# Fitting a minibinder to a DNA glycosylase

The surface this binder covers has a helix studded with valines, threonines and serines, a neighbouring patch of aromatic and aliphatic side chains, and several arginines and lysines. It belongs to DNA-3-methyladenine glycosylase II, a DNA repair enzyme from Alphaproteobacteria.

Target: MAKLTREILRRGVKHLAKKDNDIKMFISKYGLPHLRLRAANFESLVQIICSQQVSTVVASTIFKRIQKLEKQLSPEFISGLSVETLRDTGLSYSKVGYIKGIAGEIVSGKFNLRGLSYLSDEEVVLEMSKQKGIGRWTSQMYLIFALGRPDIWPINDLGVVKGIIGLKKLEQFETGSKEISNLGDMYRPWRSIAARVFWQYQNISKVVSKVEPQLSNSVRD

Starting binder, 63 residues: MSYYAALFEDDVKDPIAVEENEKGPEEVIEDFEKEIEELDDEELRELLREAIRRIKKKHGISD

Predicted starting complex, target first:
């Protein structure tokens, strides 16, 4: 499966705009969404884990502290660190355990992180979710931003759900609602591109003081 | 608690402003206060306290 490029993003947005007038209107006003890609490596996975169940402020600070430990956050380096060194970055005991455990599974060959790029989206979710501390949200963030997969519908992410509700002018829904799940079918095979549009809408729309539903529910695992 | 993909933007955005855009200032303050109670790292607690003070000043919210 080819990793998203700027050109594929542009073609996907053109397709989505033909199918959804709300997306068409948004793109006409604000342009293409950002591509937002990261390397498909252990460091990107660590960054996603840092973001679980904490504010963006805390997550970014913790990850910057981890990055200062070593220029390349390899599984070998991380598996060799003490629990205390990782705890000093502000990671919870649980996240320290997840990160060190995953690093150990990679070093031992039990978890083939590099090999995920050859798997289907569903196979990636299954393989990643075998690791303690990785659920559907983390797997989908890795698929979208590290593997650049074009057709992920990431409705476990609160930001995308708020963006969908706002741009599509829907009644308030909880994450994982059947209506929101079914909505994604119209965006195939470009659901990750659609998600990028909805994330961008959510980031922009609040500045212009639009009337839109505000869900205060936080992260789900 | 937030899973926002804003963490993967290469253009540095003020993470406080991102939270304010999502929830409004009063809700962000409440969520940060709750997070402070759950943290056991005093530097992170103070980071959130400063973020709260900044939000209050920006929006004219009193202590």
């Amino acid at each position: 499966m080819a990793k998203l490029t700027r050109e594929i993003l542009r073609r996907g947005v053109k397709h989505l705009a033909k199918k959804d007038n709300d997306i068409k209107m948004f793109i006409s006003k604000y342009g293409l969404p950002h591509l937002r890609l990261r390397a498909a490596n252990f460091e990107s996975l660590v960054q996603i884990i840092c973001s679980q169940q904490v504010s963006t402020v805390v997550a970014s600070t913790i990850f910057k502290r981890i990055q200062k430990l070593e220029k390349q956050l390899s599984p070998e380096f991380i598996s060799g660190l003490s629990v205390e060194t990782l705890r000093d970055t502000g990671l919870s005991y649980s996240k320290v355990g997840y990160i060190k455990g995953i690093a150990g599974e990679i070093v031992s060959g039990k978890f083939n992180l590099r090999g995920l790029s050859y798997l289907s989206d569903e196979e990636v979710v299954l393989e990643m979710s075998k690791q303690k501390g990785i659920g559907r949200w983390t797997s989908q963030m890795y698929l979208i931003f590290a593997l650049g997969r074009p057709d992920i519908w990431p409705i476990n992410d609160l930001g995308v759900v708020k963006g969908i509700i706002g741009l599509k002018k829907l009644e308030q829904f909880e994450t994982g609602s059947k209506e929101i799940s079914n909505l994604g079918d119209m965006y195939r095979p470009w659901r990750s591109i659609a998600a990028r549009v909805f994330w961008q809408y959510q980031n922009i729309s609040k500045v212009v003081s639009k009337v839109e539903p505000q869900l205060s529910n936080s992260v789900r695992d | 608690m937030s899973y926002y993909a804003a963490l993967f933007e290469d253009d540095v955005k003020d993470p406080i402003a991102v939270e304010e855009n999502e929830k409004g200032p009063e809700e962000v303050i409440e969520d940060f206060e709750k997070e402070i109670e759950e943290l056991d790292d005093e530097e992170l607690r103070e980071l959130l306290r400063e973020a709260i003070r900044r939000i209050k000043k920006k929006h004219g919210i009193s202590d």

Each round mutates the working design, meaning the best binder so far. All structures and binding changes come from a computational model, and none is measured.

## Round 1

Problem: Would p.Met1Lys + p.Glu19Asn change predicted binding relative to the working design?

Solution: Yes, it weakens. Binder Met1 rests against target Gln53, and binder Glu19 hydrogen-bonds to target Thr56, including its backbone. The variant cannot be placed reliably. Asparagine may be too short for those bonds, but either mutation could be responsible.

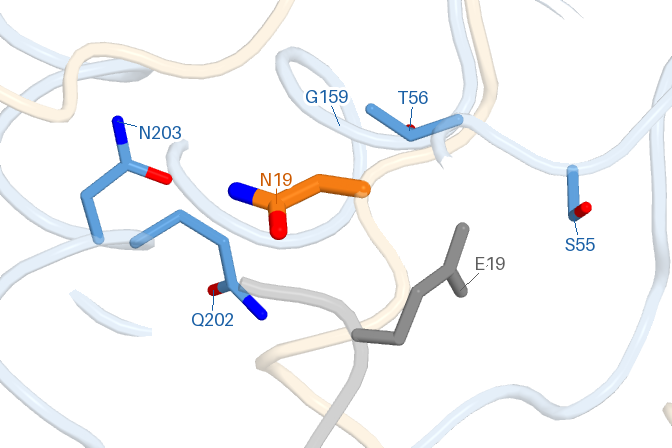
Mutation p.Glu19Asn overlaid on the earlier pose near Ser55 and Thr56, with the old side chain gray, the new one orange and target residues blue. Dashes in these pictures mark polar contacts in a single prediction; the description keeps to bonds found in a majority of the models.

## Round 2

Problem: True or false: p.Ala6Thr and the working design are predicted to bind about equally.

Solution: True. In the binder's first helix, Ala6 grazes target Arg36, and threonine only adds a brush with target Thr56. Binder Tyr3 loses contact with target Gln52 and Gln53 at no evident net cost. The starting design stays.

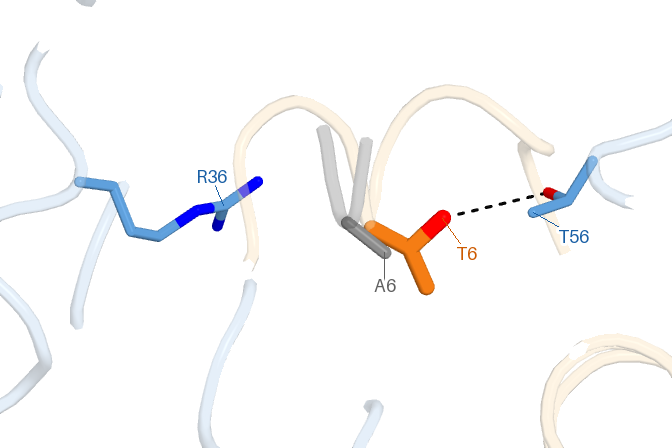
Mutation p.Ala6Thr with target Arg36 and Thr56.

## Round 3

Problem: Does p.Ile16Gln + p.Leu48Asn gain or lose predicted affinity?

Solution: It loses a great deal. Binder Ile16 barely reaches target Val57, while Leu48, in the fourth helix, lies against target Val57 and Val58. With both made polar, no convincing complex emerges. The valines probably favor greasy partners, though this round cannot divide the blame.

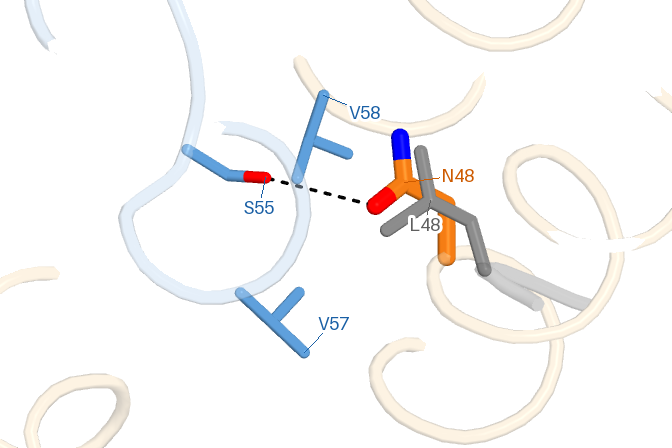
Mutation p.Leu48Asn with target Ser55, Val57 and Val58.

## Round 4

Problem: Would p.Leu44Ala alter modelled binding?

Solution: Yes, it becomes far weaker. Leu44, also in the binder's fourth helix, nestles against target Thr61, Ile62 and Arg65. Alanine's lone methyl presumably cannot fill that space, and the model finds no dependable arrangement.

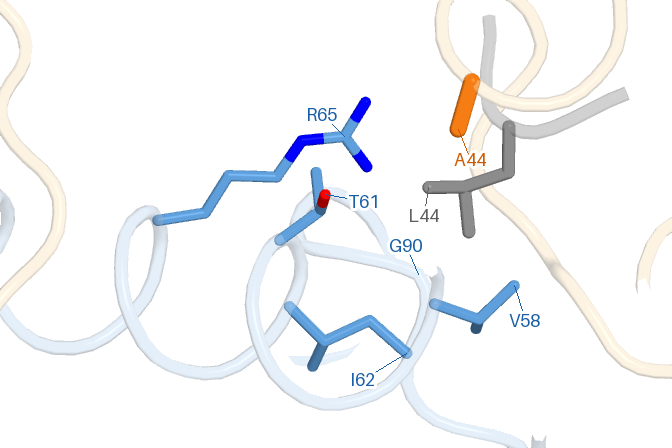
Mutation p.Leu44Ala overlaid on the earlier pose near target Thr61, Ile62 and Arg65.

## Round 5

Problem: True or false: p.Glu19Tyr + p.Glu35Ile leaves predicted binding about equal.

Solution: False; it is much worse. Binder Glu19 hydrogen-bonds to target Thr56, and Glu35, in the third helix, to target Ser55. Carboxylates suit the hydroxyls and exposed backbone at the start of this target helix. Isoleucine's side chain cannot hydrogen-bond and tyrosine is bulky, so either might explain the uncertain placement.

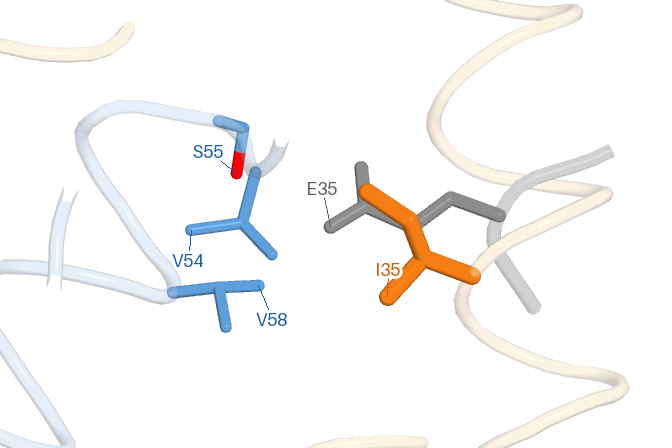
Mutation p.Glu35Ile with target Val54, Ser55 and Val58.

## Round 6

Problem: Could you tell me whether p.Pro15Leu gains or loses predicted affinity?

Solution: It gains substantially and becomes the working design. In the binder's second helix, Pro15 touches target Thr56 and Val57; leucine concentrates on Val57. The binder shifts, its Phe8 meeting target Arg36 and its Asp10 forming a backbone hydrogen bond with target Lys64, while Tyr3 and Leu7 give up some contacts. Leucine's longer hydrophobic reach and freer backbone may allow a better seating.

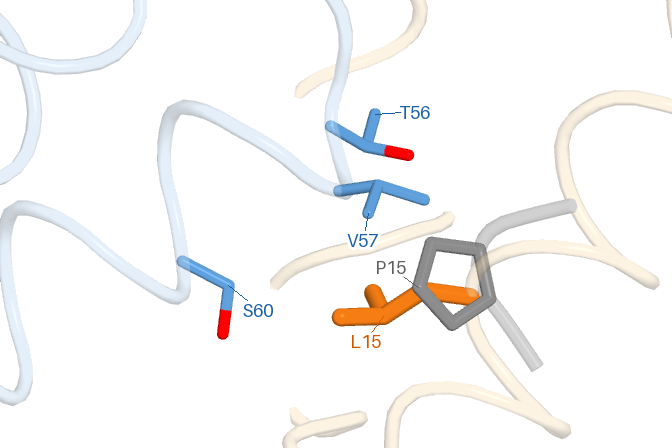
Mutation p.Pro15Leu with target Thr56, Val57 and Ser60.

## Round 7

Problem: Would p.Phe8Tyr bind any differently in the model?

Solution: Yes, far more weakly. Binder Phe8 lies along target Arg36 and Leu37, and the tyrosine version has no trustworthy pose. The added hydroxyl may lack room or a bonding partner.

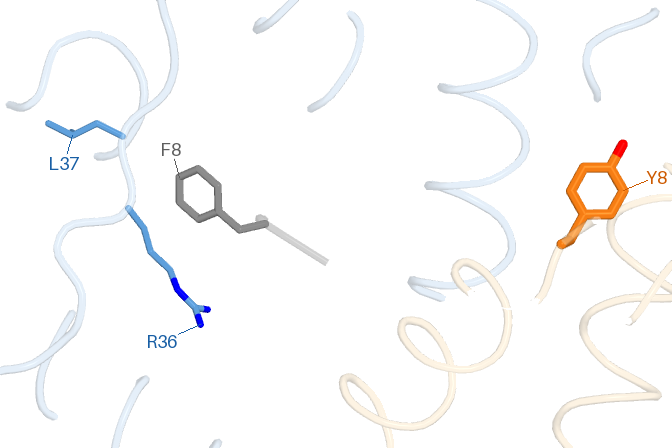
Mutation p.Phe8Tyr overlaid on the earlier pose near target Arg36 and Leu37.

## Round 8

Problem: True or false: p.Leu48Asn alone is predicted to bind about as well as the working design.

Solution: False; it binds much worse in the model. Binder Leu48 covers target Val57 and Val58, and a shorter, polar amide is a poor match for them. The complex again becomes uncertain, so this half of round 3 is damaging by itself.

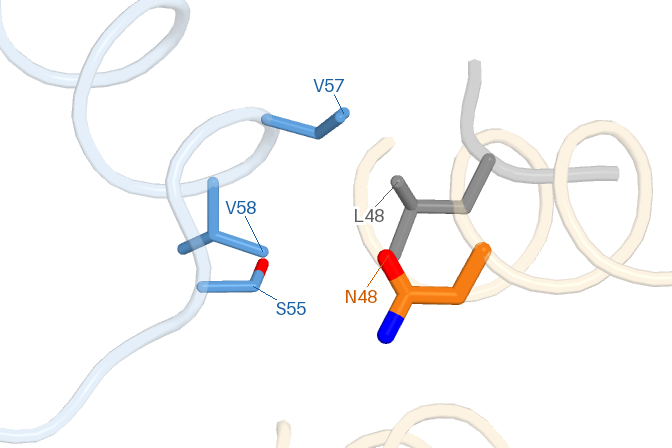
Mutation p.Leu48Asn with target Ser55, Val57 and Val58.

## Round 9

Problem: Does p.Ala17Glu raise or lower expected affinity?

Solution: It raises it, and is carried forward. Neither residue at this spot in the binder's second helix touches the target consistently, so contacts do not explain the gain. Longer-range attraction to the target's basic residues is one possibility.

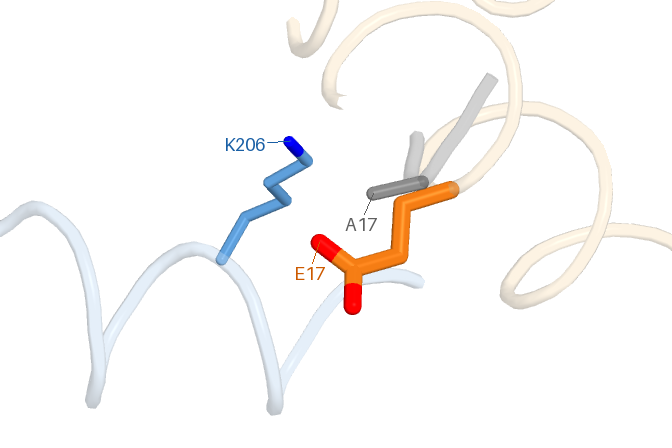
Mutation p.Ala17Glu with target Lys206.

## Round 10

Problem: Would p.Leu15Pro change predicted binding?

Solution: Yes, it drops sharply. Binder Leu15 now contacts target Val57 and makes a backbone hydrogen bond with target Thr56. Proline touches both but loses the bond. The binder moves, gaining a salt bridge from its Asp10 to target Arg38 but shedding contacts at its Tyr3, Tyr4 and Ala6. This mirrors round 6, so leucine stays.

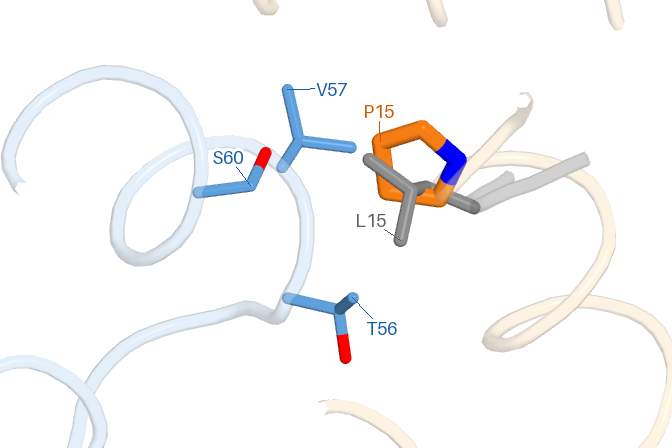
Mutation p.Leu15Pro with target Thr56, Val57 and Ser60.

## Round 11

Problem: True or false: p.Glu22Met + p.Phe32Tyr leaves modelled binding about equal.

Solution: False; it improves, and both mutations join the working design. Binder Glu22 has a backbone hydrogen bond with target Gln202, whereas methionine leans on target Leu158 and Lys162. Either ring at binder position 32 rests on target Ser55. As the pose adjusts, binder Ser2 reaches target Gln53 and Trp137. Methionine's nonpolar contact looks helpful, but neither mutation is tested alone.

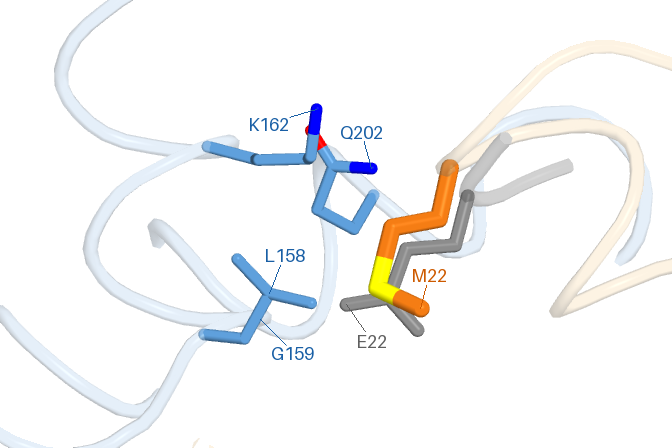
Mutation p.Glu22Met with target Leu158, Gly159, Lys162 and Gln202.

## Round 12

Problem: On this working design, does p.Ala6Thr gain or lose predicted affinity?

Solution: It loses affinity. Binder Ala6 skims target Thr56, while threonine presses against it. Binder Glu19 gains a hydrogen bond to that residue, but binder Ser2 and Tyr4 lose theirs to target Gln53 and Arg38. A branched side chain tolerated in round 2 seems to crowd the present pose.

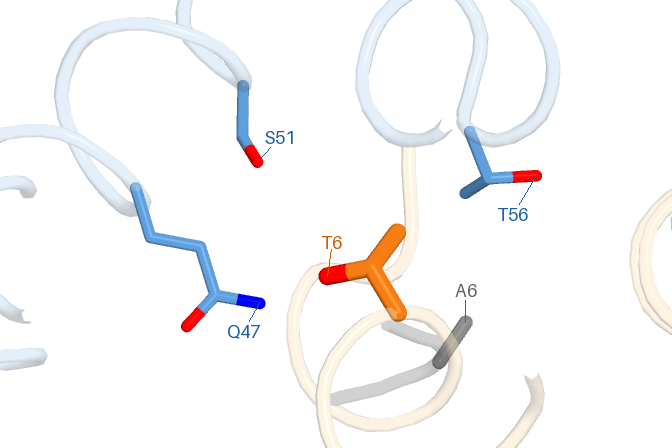
Mutation p.Ala6Thr with target Gln47, Ser51 and Thr56.

## Round 13

Problem: Would p.Ala6Thr + p.Leu7Ile make a difference to computed binding?

Solution: Yes, it weakens. Binder Thr6 now hydrogen-bonds to target Thr56, but position 7 trades target Thr56, Ala59 and Ser60 for Ile48, and its backbone bond moves from target Arg38 to Arg36. The binder's first two residues lose contacts in the shift. Threonine already hurts alone, so isoleucine's own effect is unclear.

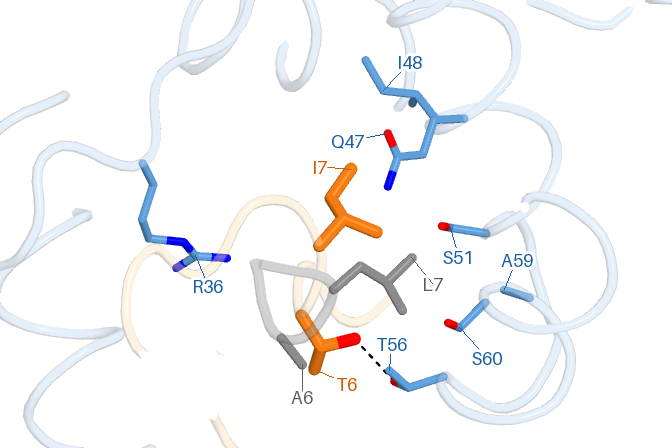
Mutations p.Ala6Thr + p.Leu7Ile with target Arg36, Ile48, Thr56, Ala59 and Ser60.

## Round 14

Problem: True or false: p.Val18Asn and the working design have about equal predicted affinity.

Solution: False; the variant is worse. Both residues at binder position 18 scarcely touch target Asn203, so local contacts explain little. The pose changes, with binder Ser2 leaving target Gln53 and Trp137, and binder Tyr3 moving toward target Ile48, Trp137 and Met141. The effect may be indirect.

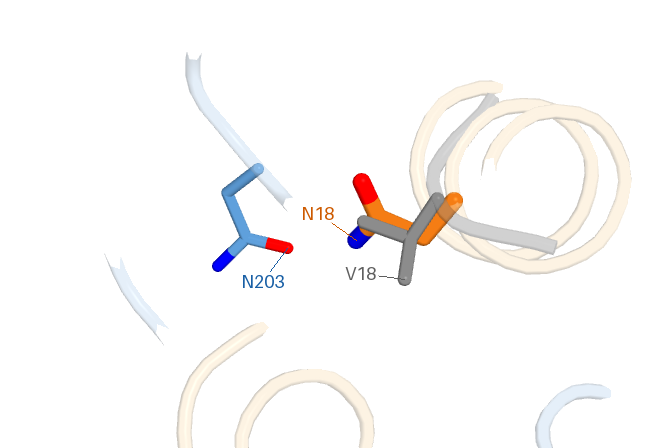
Mutation p.Val18Asn with target Asn203.

## Round 15

Problem: Could you tell me which way p.Glu19Asp moves predicted affinity?

Solution: Steeply down. Binder Glu19 lies against target Ser55 and Thr56 and hydrogen-bonds to the latter's backbone. Aspartate keeps the charge but is one carbon shorter, and no reliable complex results. Reach appears to matter, consistent with rounds 1 and 5.

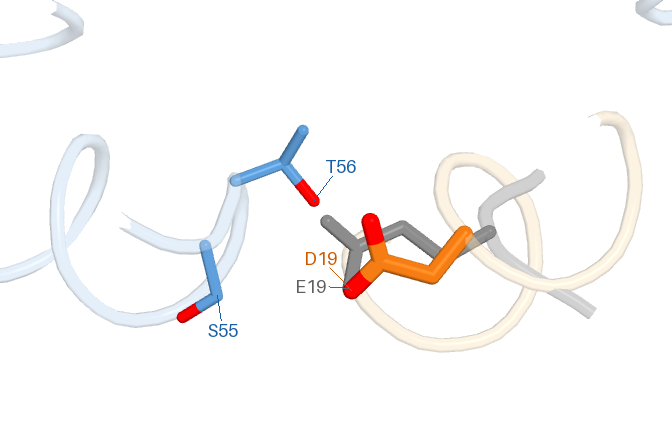
Mutation p.Glu19Asp overlaid on the earlier pose near target Ser55 and Thr56.

## What this target wants

The best design comes from round 11 and carries p.Pro15Leu + p.Ala17Glu + p.Glu22Met + p.Phe32Tyr. It is predicted to bind far better than the start, with a confidently modelled interface.

Final binder: MSYYAALFEDDVKDLIEVEENMKGPEEVIEDYEKEIEELDDEELRELLREAIRRIKKKHGISD

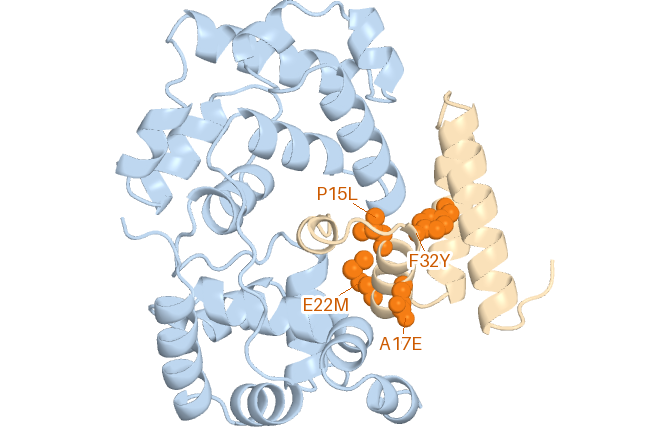
The final complex, with the target pale blue, the binder pale orange and side chains that differ from the start as orange spheres.

The predictions favor leucines at binder positions 15, 44 and 48, covering the target helix from Val57 to Arg65. Where that helix begins, they favor a full-length glutamate at binder position 19. Binder Glu35 bonds to target Ser55 alongside it, though it is never changed alone.

The binder's first helix does best with a small Ala6 and with Phe8 against target Arg36 and Leu37, while its untested Tyr4 contacts the patch around target Trp137 and Phe145. Binder Glu9, Asp14, Asp40, Asp41 and Glu43, also untested, pair with target arginines and a lysine. Glu17 and the Met22 and Tyr32 pair are favored binder additions, for less certain reasons.

On the binder, the predictions argue against proline at 15, a shorter acid at 19, a small residue at 44, asparagine at 18 or 48, tyrosine at 8 and, in the final pose, threonine at 6.